Engineer: A phenylalanine on a target loop stands out at this site. The protein is a low molecular weight protein arginine phosphatase from Bacillota.

Target: MNILFVCTGNTCRSAMAAAIMDKIAVENDLDVFIESAGIFAEDGQGASENAIKALMKYGIDLSGHRTQPVTEDLIKQCDLILTMTEGHKQILEPLAKGKVYTLLEYAGSSGDISDPYGGDLEEYEEVAQEIYDALVDIAEKIADMQSKK

Starting minibinder: EDYRALLARFKKVLAKGSDEPEVLEEFMDIMSDMLELIYKGEDLDEGEEVIREALRELEENSEGMPERARRRVEAGLENLLEFVRMYRRAAQ

The two are predicted to dock like this:
């Protein structure tokens, strides 16, 4: 299962989501391939400093992350697109034909993941925790889908 | 706001010649508003024309912008062109 996480710049929310999900998937032997992208992303930039610091508490080194834009090829090759906000979902849904959900919606909740841009480390840590909690629920959902045999 | 009004706003912000965070946010707001017109299917030919004009304006009139800020705006405009192509294809 190919999963694409999307936010605006791919320097914080979607970068953190992808790294957290990759860790959870490895720990639970999920058959997933994880990528992230941004609606307005430069190619090849690093994650924000506060996003890198925020993920240290989970034992995740985000310093290797490189940004990329959403492309038609990424949309076509993924099975599931998880967006940080409803606005991102509205942009991508017509292009991805019923495989786009917000992160919180797919986790069984509702609402948007707030953009921590301009905030302090604590705000980035709060966003990271919200993403982490949603991804635990999403990982259980995916494990159930893959656990048949 | 229509595509031409957004282009006029883009040119005004560009003429400021500043890298203040508020200026970059204004560029991002303009590009987000353009994307809204695009995904709602507003005259995609005019949208492409306006985005290409904005790219030309950025190339010619970004004196005083740090290279990183200029590259981020350029990347956003290029992303808008990709969205125009994707939406045009999806409408077929």
């Amino acid at each position: 299962m190919n999963i694409l996480f999307v936010c605006t710049g791919n320097t914080c929310r979607s970068a953190m989501a992808a790294a957290i999900m990759d860790k959870i998937a490895v720990e639970n032997d999920l058959d997933v391939f994880i990528e992230s992208a941004g609606i307005f992303a430069e190619d090849g930039q690093g994650a924000s400093e506060n996003a890198i610091k925020a993920l240290m508490k989970y034992g995740i080194d985000l310093s290797g992350h490189r940004t990329q834009p959403v492309t038609e090829d990424l949309i076509k090759q993924c099975d599931l697109i998880l967006t940080m906000t409803e606005g991102h979902k509205q942009i991508l849904e017509p292009l991805a034909k019923g495989k786009v959900y917000t992160l919180l919606e797919y986790a069984g909740s509702s609402g948007d993941i707030s953009d921590p841009y301009g905030g302090d480390l604590e705000e980035y840590e709060e966003v990271a925790q919200e993403i982490y909690d949603a991804l635990v629920d999403i990982a259980e959902k995916i494990a159930d889908m893959q656990s048949k045999k | 706001e229509d595509y031409r009004a957004l282009l006029a706003r883009f040119k005004k912000v560009l003429a400021k010649g500043s890298d203040e965070p508020e200026v970059l946010e204004e560029f991002m707001d303009i590009m987000s508003d353009m994307l809204e017109l695009i995904y709602k299917g507003e005259d995609l030919d005019e949208g492409e024309e306006v985005i290409r004009e904005a790219l030309r304006e950025l190339e010619e009139n970004s004196e005083g912008m740090p290279e990183r800020a200029r590259r981020r705006v350029e990347a956003g405009l290029e992303n808008l062109l990709e969205f125009v192509r994707m939406y045009r294809r999806a409408a077929q």

How do they meet?

Analyst: Binder helices 2 and 4 surround that residue, Phe40, and helix 4 continues past the target's Ile91, Pro94 and Leu95. The target's Glu42 and Glu72 form salt bridges. All structures and binding effects here are computed, not measured, and may be mistaken.

Engineer: Take E25F/Y87H. Binder Glu25 has no stable contact, while Tyr87 lies against the target's Pro94 and Leu95 and hydrogen-bonds to Ile91's backbone.

Analyst: The mutant is a poorer predicted binder. Phe25 reaches the target's Tyr117, but His87 loses the hydrogen bond. A smaller, more polar ring may suit that nonpolar patch less.

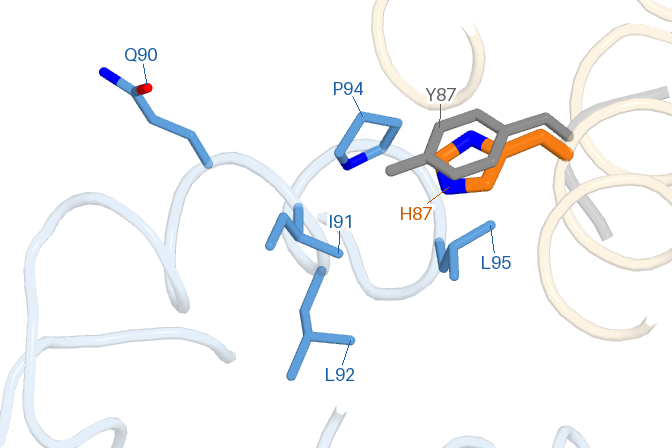
Y87H near the target's Pro94 and Leu95, with the old side chain gray, the new one orange and target residues blue. The close-ups each come from a single predicted structure, whose polar contacts are dashed; the discussion ignores those that don't recur across predictions.

Engineer: And R72Q/N79V? Binder Arg72 grazes the target's Gly9, Phe40 and Glu42. Asn79 touches Phe40 and hydrogen-bonds to the backbone of Ile39 and Ala41.

Analyst: It is inferior by the score. Val79 still touches Phe40, but its side chain cannot hydrogen-bond, probably leaving the loop's backbone unsatisfied.

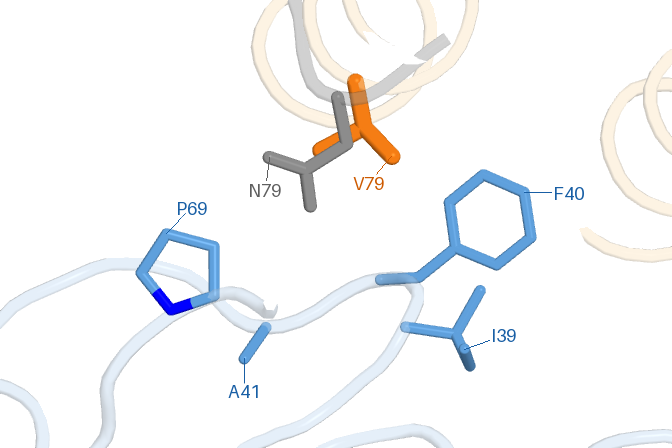
N79V beside the target's Ile39, Phe40 and Ala41.

Engineer: G76M/Y87Q changes Tyr87 again, along with binder Gly76, which only brushes Phe40.

Analyst: That is predicted to impair binding. Met76 rests on Phe40, but Gln87 scarcely reaches Pro94 and Leu95, suggesting that the ring's broad surface matters.

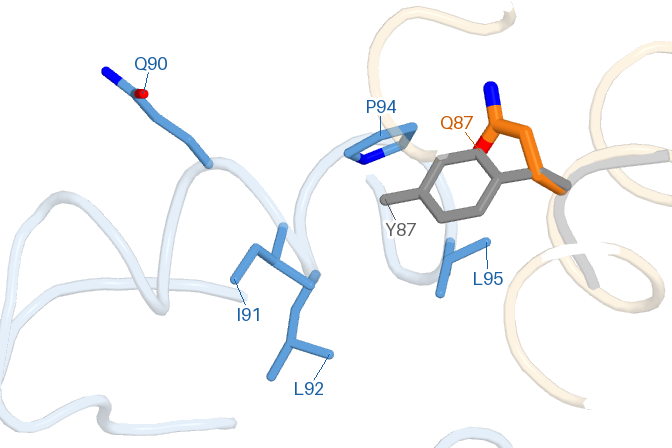
Y87Q near the target's Pro94 and Leu95.

Engineer: What about M31R/R72V/A75R/L80Y? Besides Arg72, it replaces binder Met31 and Leu80, both against Phe40, and Ala75, against Glu42.

Analyst: Predicted binding suffers greatly, and no reliable complex emerges. Charge and bulk around Phe40 could be responsible, but no mutation is isolated.

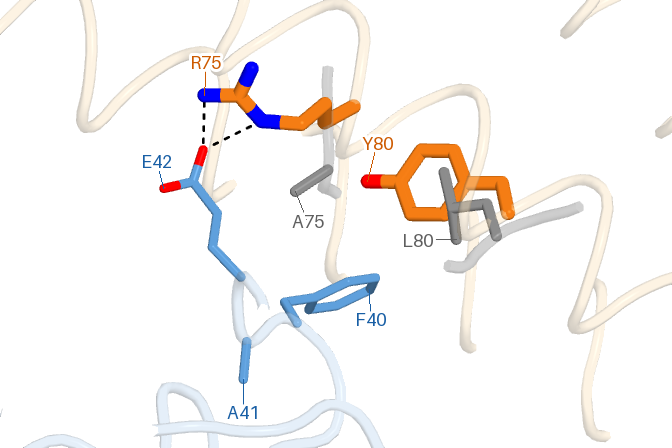
A75R and L80Y with the target's Phe40, Ala41 and Glu42.

Engineer: In L35Y/R72Q/A75F/R85S, Arg72 and Ala75 change again. Binder Leu35 spans Phe40 and Ile91, and Arg85 skims the target's Glu72.

Analyst: This is far inferior by the score. Tyr35 hydrogen-bonds to Ile39's backbone but leaves Ile91, while binder Leu80 loses Phe40 and Asn79 loses its bond to Ala41. The added rings may disturb the fit around the loop.

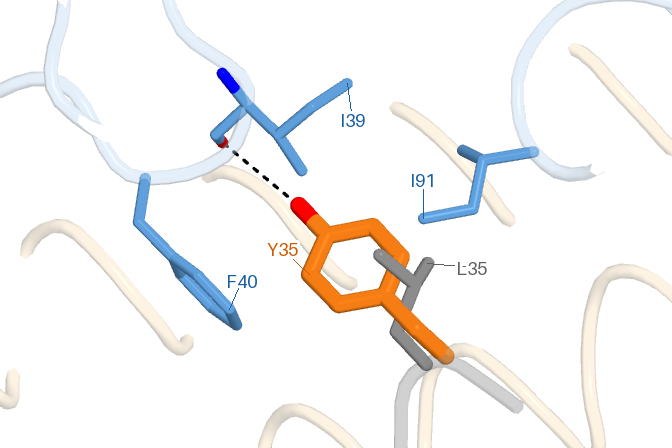
L35Y among the target's Ile39, Phe40 and Ile91.

Engineer: How does R72N/Y87F fare, changing the lightly touching Arg72 and the tyrosine bonded to Ile91?

Analyst: It is predicted to be harmless, with no clear gain, so the starting design remains the incumbent. Asn72 makes no lasting contact, and Phe87 still covers Pro94 and Leu95. The ring apparently matters more than its hydroxyl.

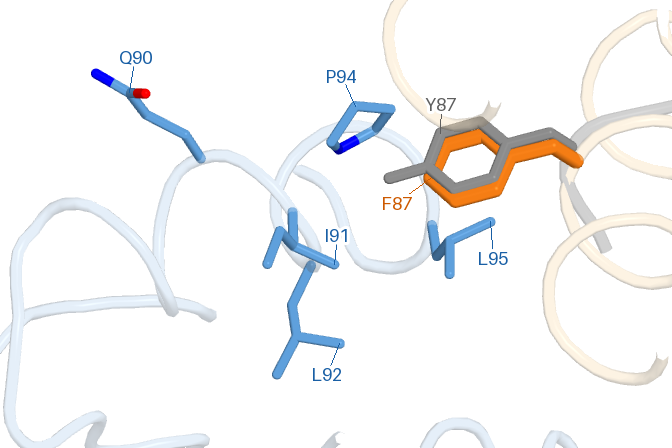
Y87F near the target's Ile91, Pro94 and Leu95.

Engineer: E25D/L35M/N79D/R85F alters the binder's peripheral Glu25 and Arg85, plus Leu35 and Asn79, both on Phe40.

Analyst: The combination is predicted to be harmful. Met35 keeps leucine's contacts, while Asp79 bonds to Ala41 but not Ile39. A carboxylate cannot donate a hydrogen bond, which may contribute.

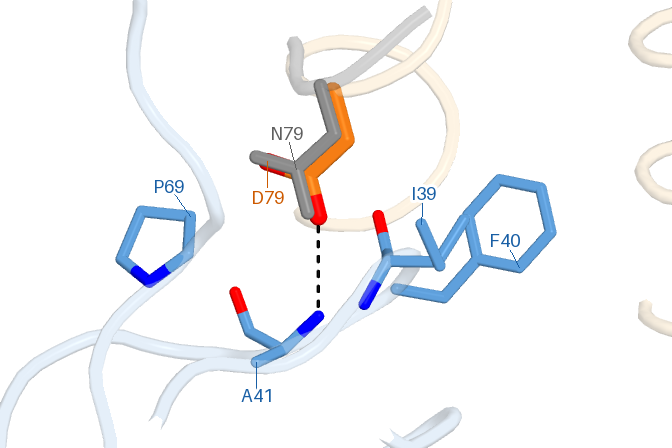
N79D beside the target's Ile39, Phe40 and Ala41.

Engineer: Consider F83L/Y87F. Binder Phe83 nestles among the target's Ile39, Ile91 and Leu95, near Tyr87's spot on Pro94.

Analyst: It is a much poorer predicted binder. Leu83 only grazes Ile39, and binder Met28 and Leu35 lose Phe40. Since Y87F is tolerated elsewhere, the likely cause is leucine underfilling this hydrophobic hollow.

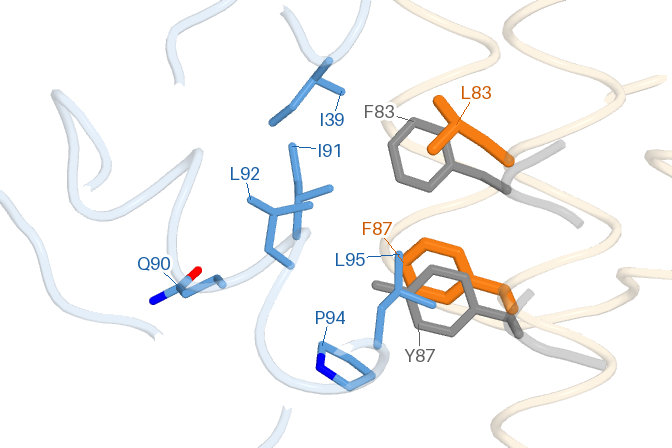
F83L and Y87F with the target's Ile39, Ile91, Pro94 and Leu95.

Engineer: L80Y/F83Y/Y87M/R89K changes both those rings, Leu80 on Phe40, and binder Arg89, which forms the salt bridge with Glu72.

Analyst: Binding is predicted to be severely impaired, with no dependable placement. Burying new hydroxyls at 80 and 83 could be costly, though the cause is unresolved.

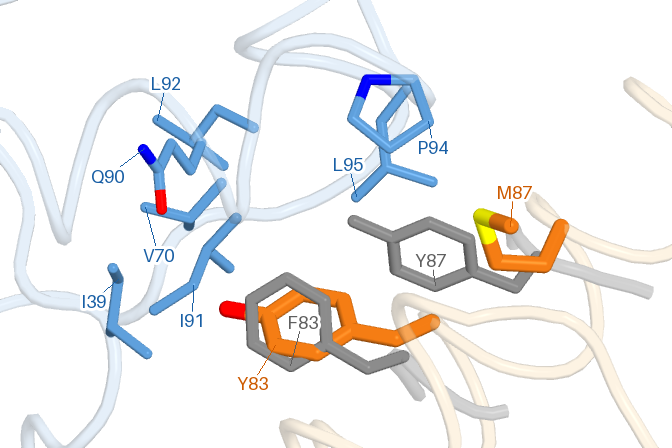
F83Y and Y87M near the target's Ile39, Ile91 and Leu95.

Engineer: And N79F/M86K? Asn79 bonds to the loop, and binder Met86 lies against Glu72 and Leu95.

Analyst: By the score it is greatly inferior, and its position is uncertain. Phenylalanine may crowd the backbone that asparagine bonds to, and lysine may suit Leu95 poorly.

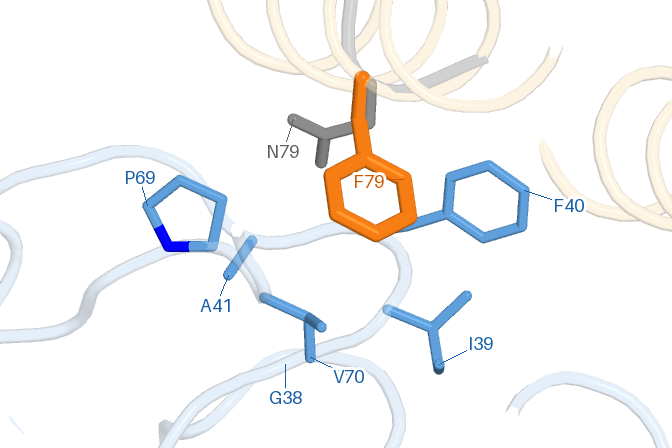
N79F laid onto the earlier design's pose, beside the target's Ile39, Phe40 and Ala41.

Engineer: Y87F/A90L changes the tyrosine on Pro94 and Leu95, and binder Ala90, which just brushes Leu95.

Analyst: This is a better predicted binder and becomes the incumbent. Leu90 meets Glu72 and Leu95 while Phe87 keeps its packing, although Asn79 loses its bond to Ile39. Extra nonpolar coverage from leucine plausibly helps, but it is not tested alone.

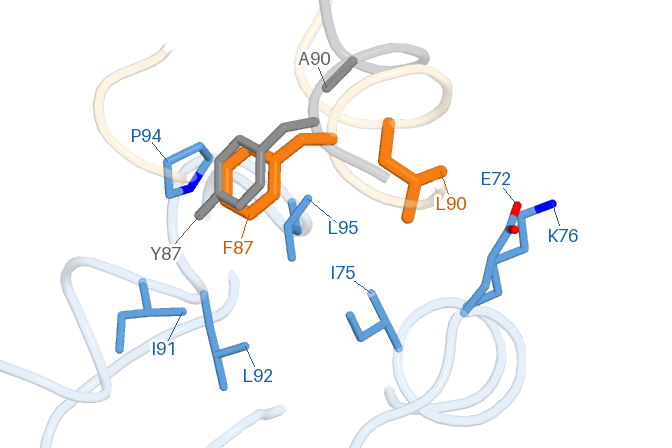
Y87F and A90L with the target's Glu72, Pro94 and Leu95.

Engineer: On that incumbent, what does S32L/N79M do? Binder Ser32 skims Phe40, and Asn79 touches it while bonding to Ala41.

Analyst: It is predicted to be very harmful. Both new side chains touch Phe40, and Met79 reaches the target's Pro69, but the hydrogen bond is gone. Added packing seemingly cannot replace a small polar residue here.

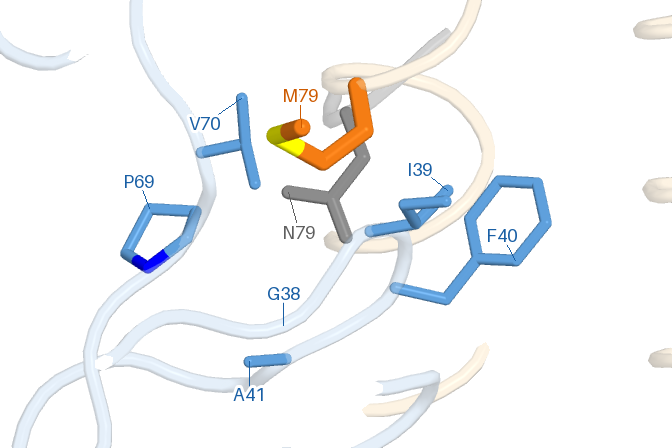
N79M beside the target's Phe40, Ala41 and Pro69.

Engineer: L35M/N79D/L80T/L90I changes three binder residues on Phe40, plus Leu90 on Glu72 and Leu95.

Analyst: The result is a far poorer predicted binder, without a trustworthy pose. Threonine and isoleucine branch close to the backbone and may fit helix 4 less well, but no contacts are available to explain it.

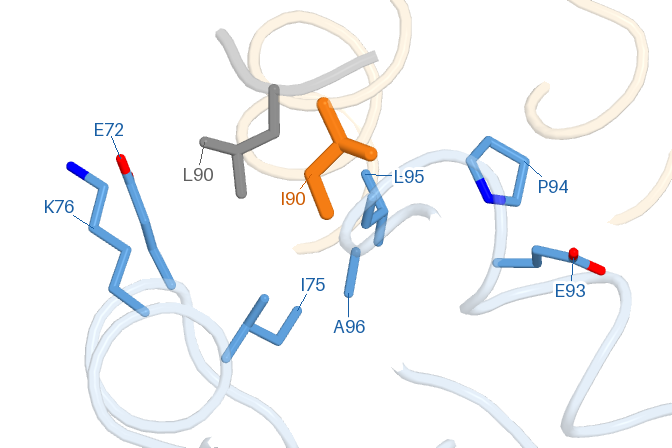
L90I laid onto the earlier design's pose, near the target's Glu72, Pro94 and Leu95.

Engineer: Take M31A/G76A/N79S/R89K. Binder Met31 and Asn79 touch Phe40, Gly76 grazes it, Asn79 bonds to Ala41, and Arg89 pairs with Glu72.

Analyst: It is predicted to improve binding and takes over as incumbent. Ala31, Ala76 and Ser79 all touch Phe40, Ser79 bonds to Ile39's backbone, and Lys89 keeps the salt bridge. Binder Phe83 gains the target's Leu92, Tyr39 bonds to Gln90 and Arg71 pairs with Glu42, though Leu90 leaves Glu72 and Leu95. Small side chains may let the loop seat more closely, but the credit belongs to the set.

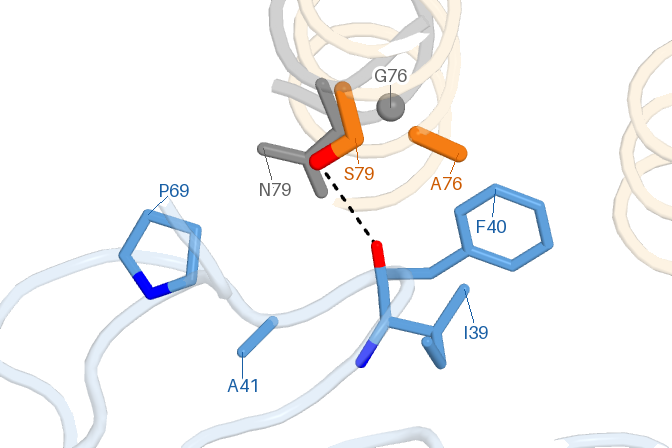
N79S and G76A beside the target's Ile39, Phe40 and Ala41.

Engineer: What about L35R/A76Y/F83L/L90A? Binder Leu35 and Ala76 flank Phe40, Phe83 fills its hollow, and Leu90 now touches Pro94.

Analyst: The mutant is much inferior by the score, and the binder shifts. Arg35 bonds to Ile39's backbone but leaves Ile91, Tyr76 meets Glu42 instead of Phe40, and Leu83 has no stable contact. Loss of the hydrophobic anchoring is a likely reason.

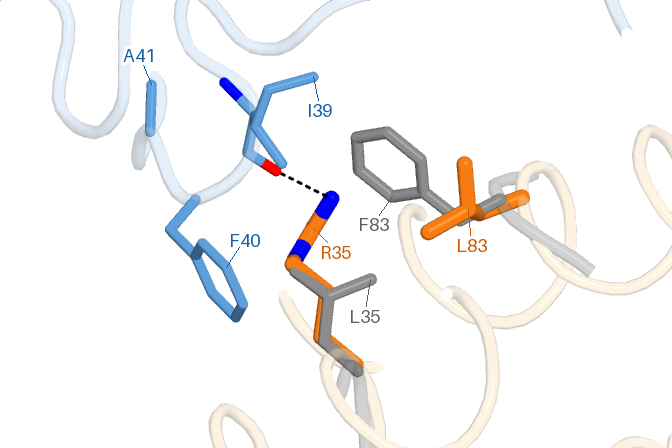
L35R and F83L near the target's Ile39 and Phe40, with the old binder laid onto the new pose.

Engineer: Which design is best overall?

Analyst: The incumbent, carrying M31A/G76A/N79S/Y87F/R89K/A90L. It is superior to the start by the score, and its interface is confidently predicted.

Final binder: EDYRALLARFKKVLAKGSDEPEVLEEFMDIASDMLELIYKGEDLDEGEEVIREALRELEENSEGMPERARRRVEAALESLLEFVRMFRKLAQ

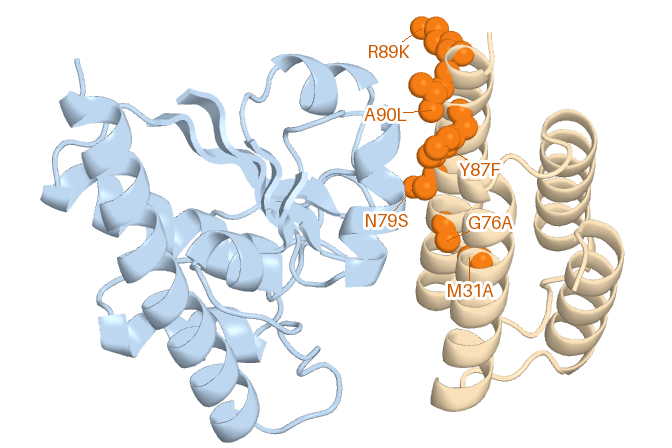
The final complex, with the target pale blue, the binder pale orange and the changed side chains as orange spheres.

Engineer: So what does this target want?

Analyst: The predictions favor enclosing the target's Phe40 with binder Leu35 and Leu80, alanines at 31 and 76, and a small hydrogen-bond donor at 79, serine or asparagine. They favor Phe83 among the target's Ile39, Ile91, Leu92 and Leu95, and phenylalanine or tyrosine at 87 over Pro94 and Leu95, with Leu90 nearby. At the edges, binder Arg71 and Lys89 pair with Glu42 and Glu72, and Tyr39 bonds to Gln90. They disfavor nonpolar or acidic residues at 79, shrinking Phe83, histidine or glutamine at 87, and added bulk or charge around Phe40, although all these lessons come from combined mutations.